The target is an arsenate reductase from Planctomycetaceae, possibly one domain of it: MATTVNWYYHRKNCNTCKKMEAFLEDQEANVKELTIANKVRYDGEKALELAQAASKVYIAKGKKLYAFDMKKDSPSDDELLKHMLGPHGNLRAPVVVKGKTLFVGFLEEEFTELF

The starting binder is a 121-residue nanobody: QVQLVESGGGLVQAGGSLRLSCAASGFTFEIVSMAWYRQAPGKEREWVAAIYRRNGNTRYADSVKGRFTISRDNAKNTVYLQMNSLKPEDTAVYYCNVTEVDEDFTLTDYWGQGTQVTVSA

In silico complex, binder last:
Amino acid sequence: MATTVNWYYHRKNCNTCKKMEAFLEDQEANVKELTIANKVRYDGEKALELAQAASKVYIAKGKKLYAFDMKKDSPSDDELLKHMLGPHGNLRAPVVVKGKTLFVGFLEEEFTELF
Amino acid sequence: QVQLVESGGGLVQAGGSLRLSCAASGFTFEIVSMAWYRQAPGKEREWVAAIYRRNGNTRYADSVKGRFTISRDNAKNTVYLQMNSLKPEDTAVYYCNVTEVDEDFTLTDYWGQGTQVTVSA
């Protein structure tokens, strides 16, 4: 059964994005929509719209995985943005949407379990 | 078809109040957020306030925090902006913005035609 990725937000010349890309190839993912982060930047308000549209949000930051259930115990907006945004205040890459689940960053073992 | 109808703009003296309304209809999919933006002459459109449907959270630009209150009536798909302690710098065309998400996780923004708010000194 083919794995569908609704949206993939990719930054060229980004090591984490290269790892996500290889992971998506290993999953034989069918990517419906691709956005190149080098050309399209999203601010915190857009990041919150994405998180609010999702049912689950997983954010890899360093070696840590942050997990948020948007339907039950939704985190504060500031907590989401703390983990979703880079140092310049724009949405980090990579980002993947699979079904209603938003994945930000990349941790191979953790995302293999969750994907 | 999607329709956004703003109302409530007008002329008011500094220190006064106005309440903007935006009635939204014609959406097929889930509304994610409802928001207000504004644009003064010669300036870029700027975000003012937002309310998120799923959790009801509200957010405000620093320039209006404590003076403006965003709220909504989910049964009517209507968003309101209560504007108190108005200042001449609040003078702008105010735009309603609604964001919809479809079954494929595509987010689409819809914009109203705008309503003029003028605050005299």

The site is largely helical and rich in acidic residues, including target Glu45, Glu49, Asp77 and Asp78. Alongside them lie target Lys46 and a nonpolar patch formed by Leu50, Ala53, Ala54 and Val97. Numbering is sequential along each chain, without an antibody scheme. All structures and binding effects here are computed predictions, not experimental findings.

The N55G variant is predicted to bind far worse than the starting design. Binder Asn55, in CDR2, only grazes target Gln52, Ser74 and Asp77, yet with glycine the nanobody has no reliable pose. The contacts do not explain this, though glycine may loosen the loop.

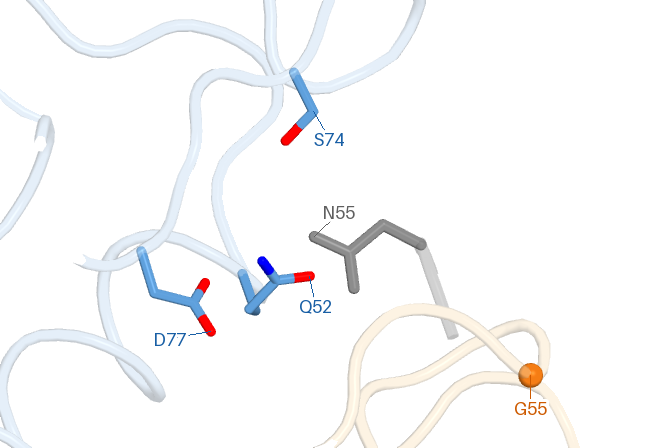
N55G laid onto the earlier pose near target Gln52, Ser74 and Asp77, with old side chains gray, new ones orange and target residues blue. Dashes in these pictures mark polar contacts in a single prediction; the text counts only contacts that most of the models share.

For R59Q, the modelled consequence is a large loss of binding. Binder Arg59, in CDR2, forms salt bridges with target Glu45, Asp77 and Asp78 and rests against Leu48. Neutral glutamine cannot balance this acidic cluster, which may be why no convincing complex emerges.

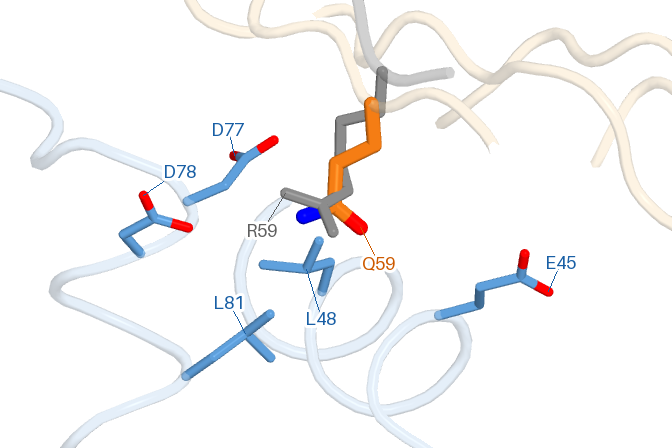
R59Q beside target Glu45, Leu48, Asp77 and Asp78.

With E30S+D102N, predicted affinity falls below that of the working design, still the starting sequence. Binder Glu30 in CDR1 has no lasting target contact, and Asp102 in CDR3 only brushes target Lys100. The pose becomes uncertain, and neither substitution can be singled out.

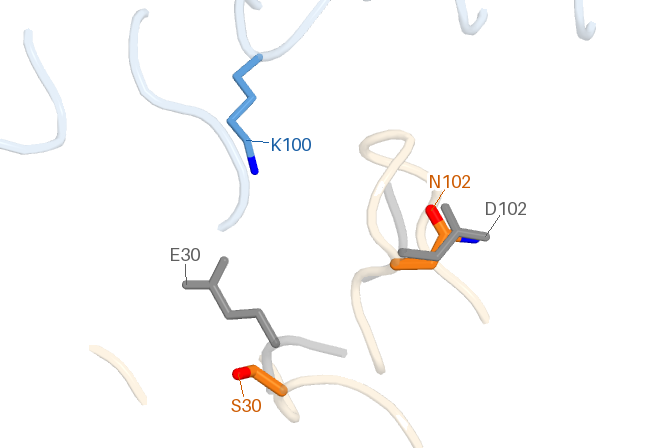
E30S+D102N with target Lys100.

Against the working design, R54A ranks lower for predicted binding. Binder Arg54, in CDR2, hydrogen-bonds to the backbone of target Gln52 and Ala54. Alanine's methyl group cannot donate such bonds, a plausible reason that the variant cannot be placed reliably.

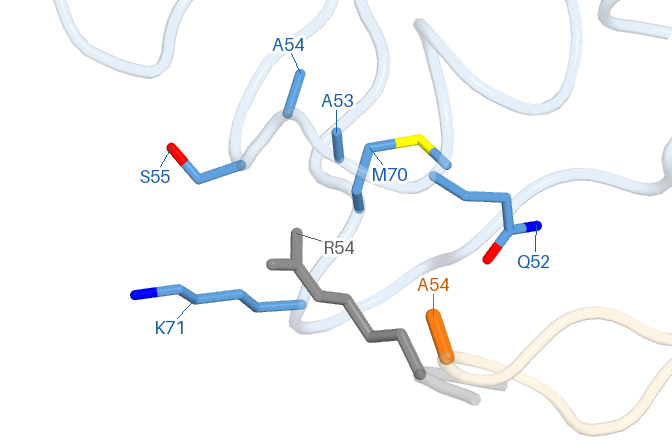
R54A near target Gln52, Ala53 and Ala54.

The D102E variant is expected to bind much worse. It keeps the charge and adds one methylene to a binder residue that scarcely reaches target Lys100. So slight a contact does not account for the loss of a well-defined pose.

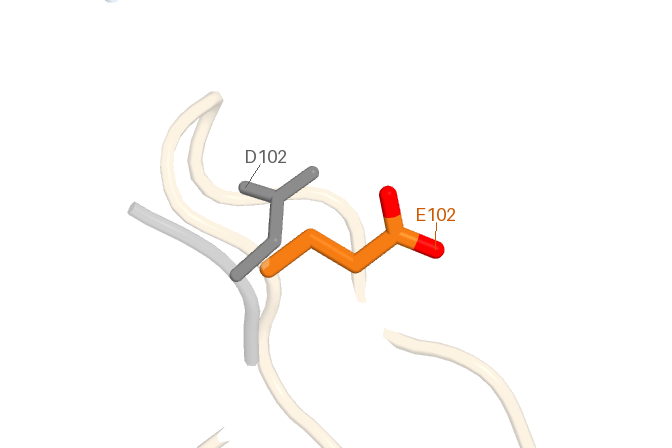
D102E, with no target residue close enough to draw.

The computed effect of R54L is a large loss of binding, again without a dependable pose. Leucine offers more bulk than alanine but likewise cannot bond to the target backbone. Together, the two variants suggest that binder position 54 benefits from arginine's long reach and polar tip.

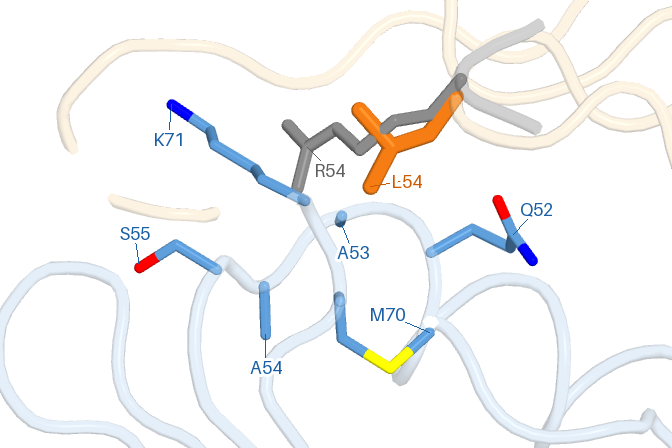
R54L near target Gln52, Ala53 and Ala54.

With S33N, predicted affinity improves greatly. Binder Ser33, in CDR1, hardly meets target Glu49, whereas the longer asparagine hydrogen-bonds to both Glu49 and Gln52. Elsewhere, binder Tyr37 gains a hydrogen bond to target Asp43, and binder Asn97 gains one to target Lys46, while binder Val32 and Tyr52 give up some packing. The wider polar network appears to outweigh that cost, and this becomes the working design.

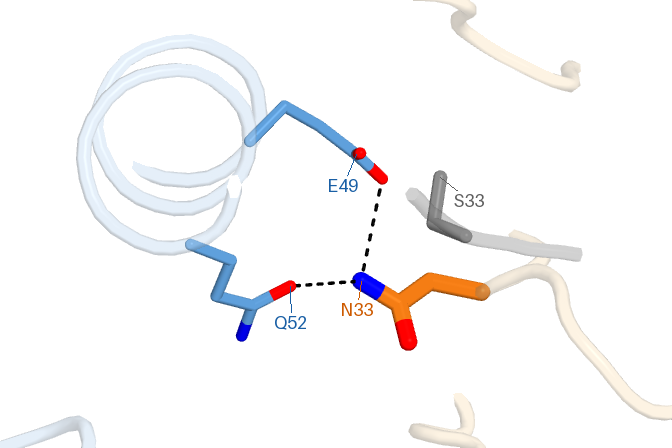
S33N beside target Glu49 and Gln52.

Compared with this new working design, T99V ranks far lower for modelled binding. Binder Thr99, in CDR3, now hydrogen-bonds to target Lys46 and lies against Lys46 and Glu49. Valine has nearly the same shape and keeps the packing, which points to the missing hydroxyl as the cause.

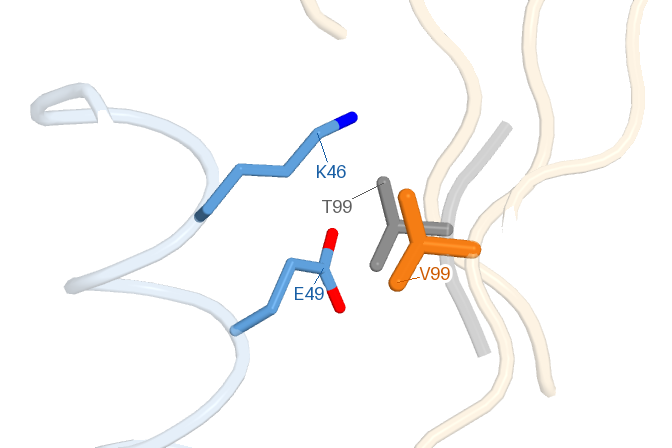
T99V beside target Lys46 and Glu49.

The R59K+D109A variant is predicted to bind far worse and has no settled pose. In the working design, binder Arg59 pairs with target Glu45 and Asp78, and CDR3 Asp109 pairs with target Lys46. Lysine keeps the charge but lacks arginine's broad, branched tip, while alanine removes a salt bridge outright. Either change could be responsible.

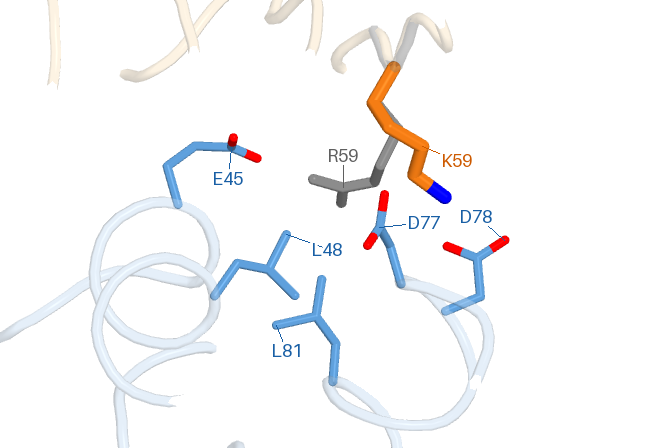
R59K laid onto the earlier pose near target Glu45, Asp77 and Asp78.

For R59K+F105Y, the modelled result is a large loss of binding, with an unresolved pose. Binder Phe105, in CDR3, sits on target Leu50, Ala53, Ala54 and Val97, where tyrosine's hydroxyl may be costly to bury. R59K is shared with the previous variant and so is also suspect, but neither variant isolates it.

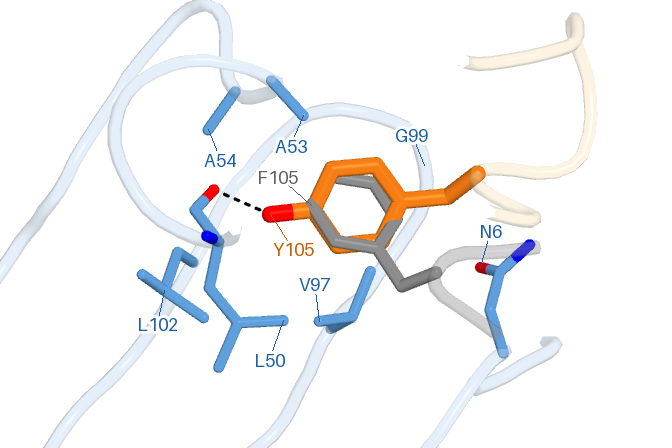
F105Y among target Leu50, Ala53, Ala54 and Val97.

With V101I+D104S, expected affinity drops sharply. In CDR3, binder Val101 fits against target Glu49, Leu50 and Ala53, and binder Asp104 forms a salt bridge with target Lys32. Isoleucine may crowd the helix, and serine gives up the charge. No clear pose remains, and the two effects cannot be separated.

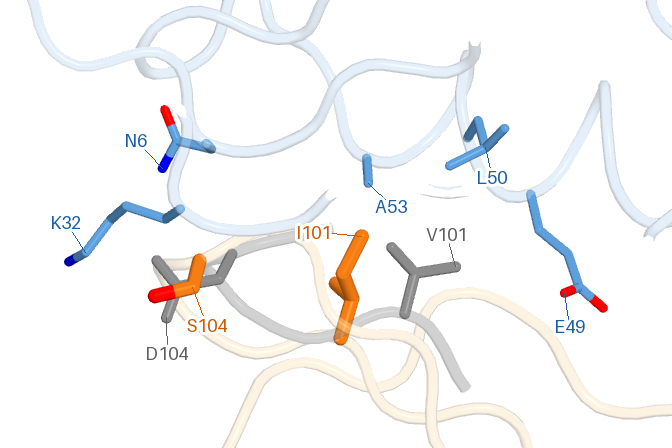
V101I+D104S near target Lys32, Glu49, Leu50 and Ala53.

Set against the working design, T106I ranks higher for predicted binding. Binder Thr106, in CDR3, has no persistent partner, but isoleucine reaches the target's strand residues Trp7 and Glu33. A larger nonpolar side chain probably buries more surface beside the tryptophan. T106I joins S33N in the working design.

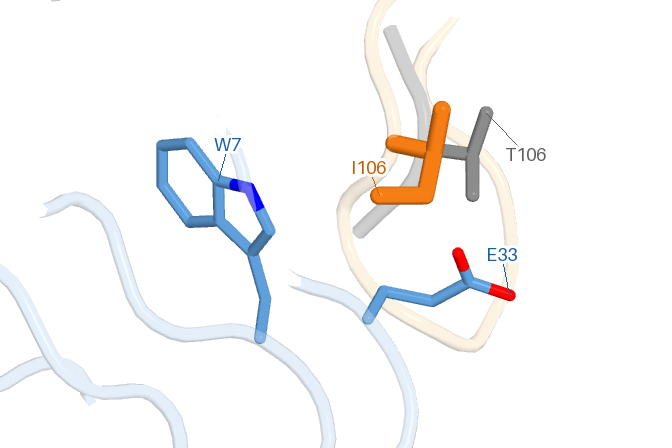
T106I beside target Trp7 and Glu33.

The T99Y variant is computed to bind much worse, and its placement is uncertain. Tyrosine has a hydroxyl, but carries it at the end of a bulky ring. It probably cannot fit where binder Thr99 bonds to target Lys46 and touches Glu49.

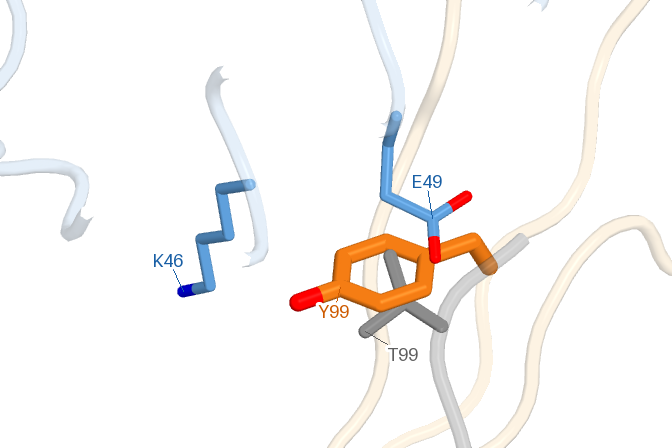
T99Y beside target Lys46 and Glu49.

The predicted consequence of N33T is a large loss of binding. Threonine still touches target Glu49 but lacks asparagine's hydrogen bonds to Glu49 and Gln52. The nanobody shifts, and binder Tyr37, Asn97 and Thr99 lose their bonds to target Asp43 or Lys46. New packing by binder Val32 and Tyr52 apparently does not compensate.

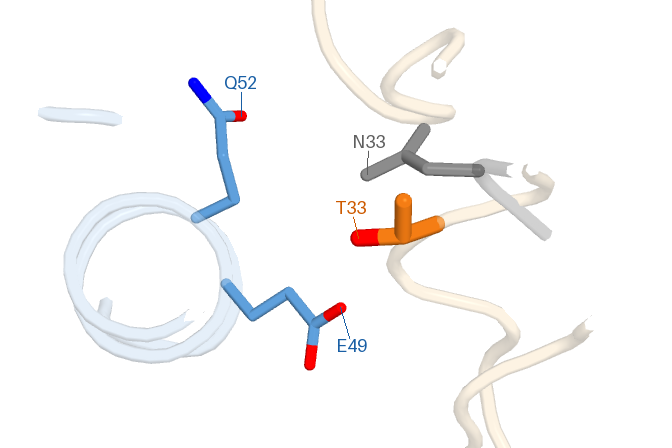
N33T beside target Glu49 and Gln52.

When T99V is tried with Ile106 present, modelled affinity again falls steeply. Valine keeps the packing but loses the hydrogen bond to target Lys46. Although binder Tyr37 picks up a bond to that lysine, binder Phe105 loses contact with target Lys100, as does binder Ile106 with target Trp7.

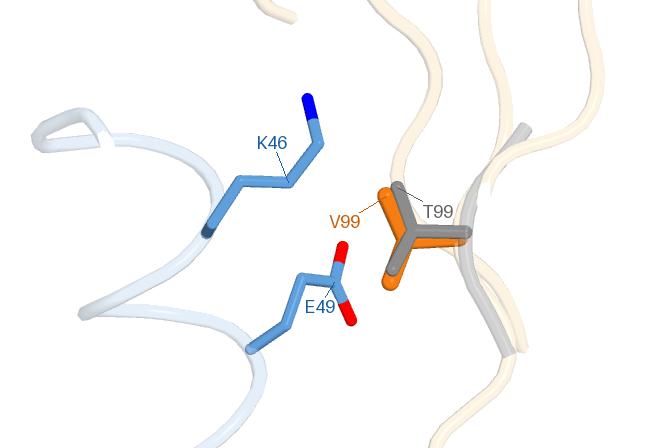
T99V with target Lys46 and Glu49.

Relative to the working design, A50K+E103Q ranks higher for computed binding. Binder Ala50, in CDR2, only skims target Glu45, whereas lysine forms salt bridges with both Glu45 and Glu49. Binder position 103 stays in marginal contact with target Asn6. Binder Tyr52 switches its hydrogen bond from target Glu45 to Asp77, and binder Asn33 releases target Gln52. The new salt bridges could explain the gain, but removing an acid near an acidic target could also help. Both substitutions are carried forward.

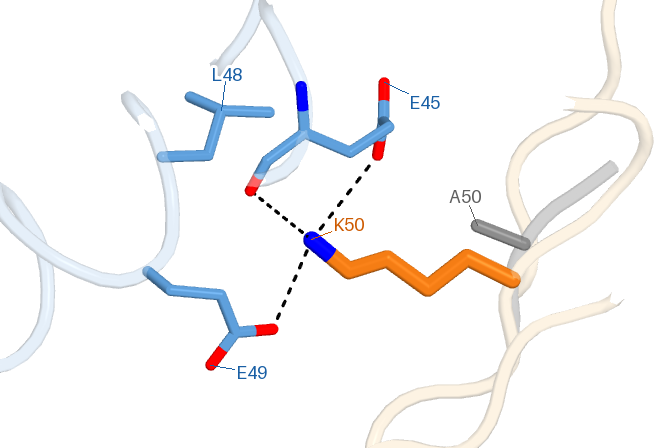
A50K beside target Glu45, Leu48 and Glu49.

The N33S+K50A variant, which restores two starting residues, is predicted to bind far worse. Serine still hydrogen-bonds to target Glu49, but alanine forfeits the lysine's salt bridges. The pose moves, separating binder framework residues Tyr37 and Glu44 from target Asp43 and Arg41, respectively. Each reversion's share of the loss is unknown.

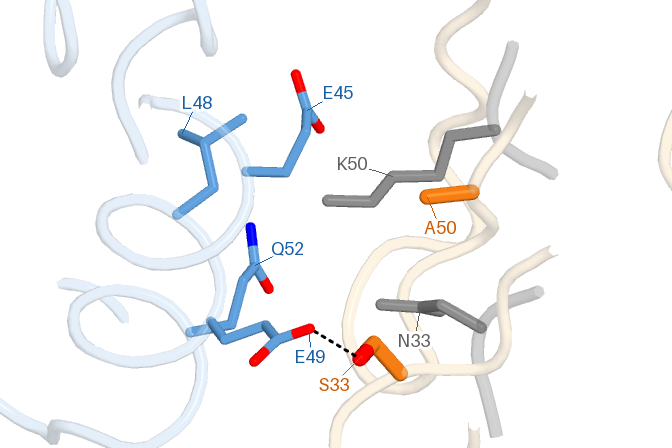
N33S+K50A near target Glu45, Glu49 and Gln52.

For Y52F+R59H, the expected outcome is a large loss of binding. Without its hydroxyl, binder residue 52 trades a hydrogen bond to target Asp77 for packing against Leu48 and Gln52. Histidine at binder position 59, shorter than arginine and mostly neutral, hydrogen-bonds to target Asp77 but makes no salt bridges. Binder Tyr37 and Glu44 also lose contacts. Both substitutions plausibly weaken the hold on the acidic cluster.

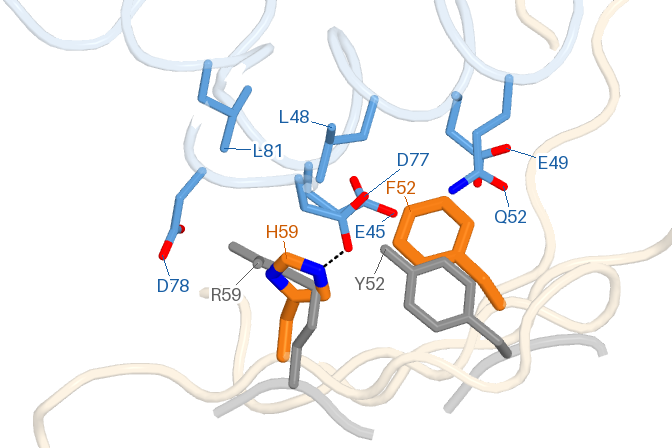
Y52F+R59H near target Glu45, Leu48, Gln52, Asp77 and Asp78.

With F105I, predicted affinity is greatly diminished. Binder Phe105 spans target Leu50, Ala53, Ala54, Val97 and Lys100, while isoleucine maintains no contact. The nanobody shifts and loses distant interactions too, including the salt bridge from its Glu44 to target Arg41. This suggests that the aromatic ring helps anchor the whole pose.

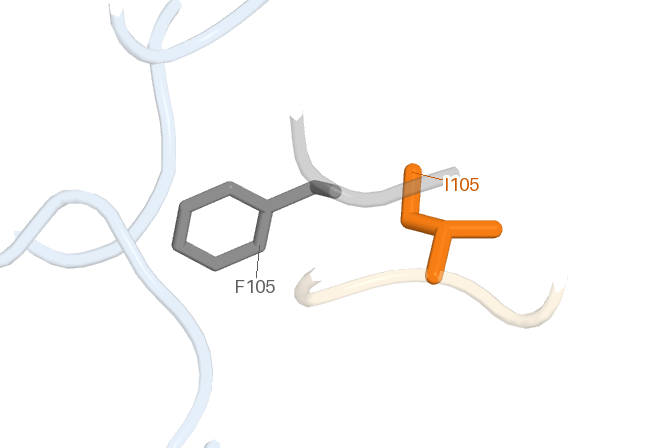
F105I, with the old binder laid onto the new pose and no target residue close enough to draw.

The best design overall carries S33N+A50K+E103Q+T106I and is predicted to bind far better than the start, with a confidently modelled interface. Its sequence is: QVQLVESGGGLVQAGGSLRLSCAASGFTFEIVNMAWYRQAPGKEREWVAKIYRRNGNTRYADSVKGRFTISRDNAKNTVYLQMNSLKPEDTAVYYCNVTEVDQDFILTDYWGQGTQVTVSA

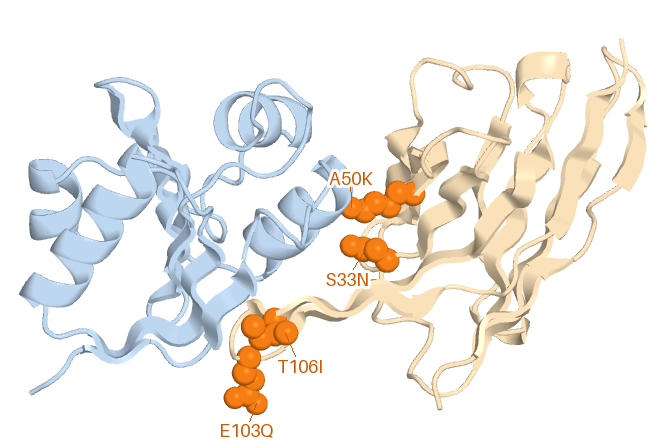
The final complex, with the target pale blue, the binder pale orange and the side chains from S33N+A50K+E103Q+T106I as orange spheres.

The predictions favor a binder that meets the target's acids with long, positive side chains: Arg59 for target Glu45, Asp77 and Asp78, and Lys50, gained together with Gln103, for target Glu45 and Glu49. They also favor polar groups of suitable reach, with binder Asn33 bonding to target Glu49 and binder Thr99 to target Lys46. Binder Tyr37, Asn97 and Asp109 surround that same lysine. In CDR3, the preferred nonpolar residues are Phe105 on the target's hydrophobic patch and Ile106 against target Trp7.

The changes they disfavor include neutralizing binder Arg59, making position 54 nonpolar, shortening Asn33, removing the hydroxyl or adding a ring at position 99, and replacing the ring at position 105. Binder Asn55 and Asp102 are also best kept, since changing them lowers predicted binding even though they make little contact with the target.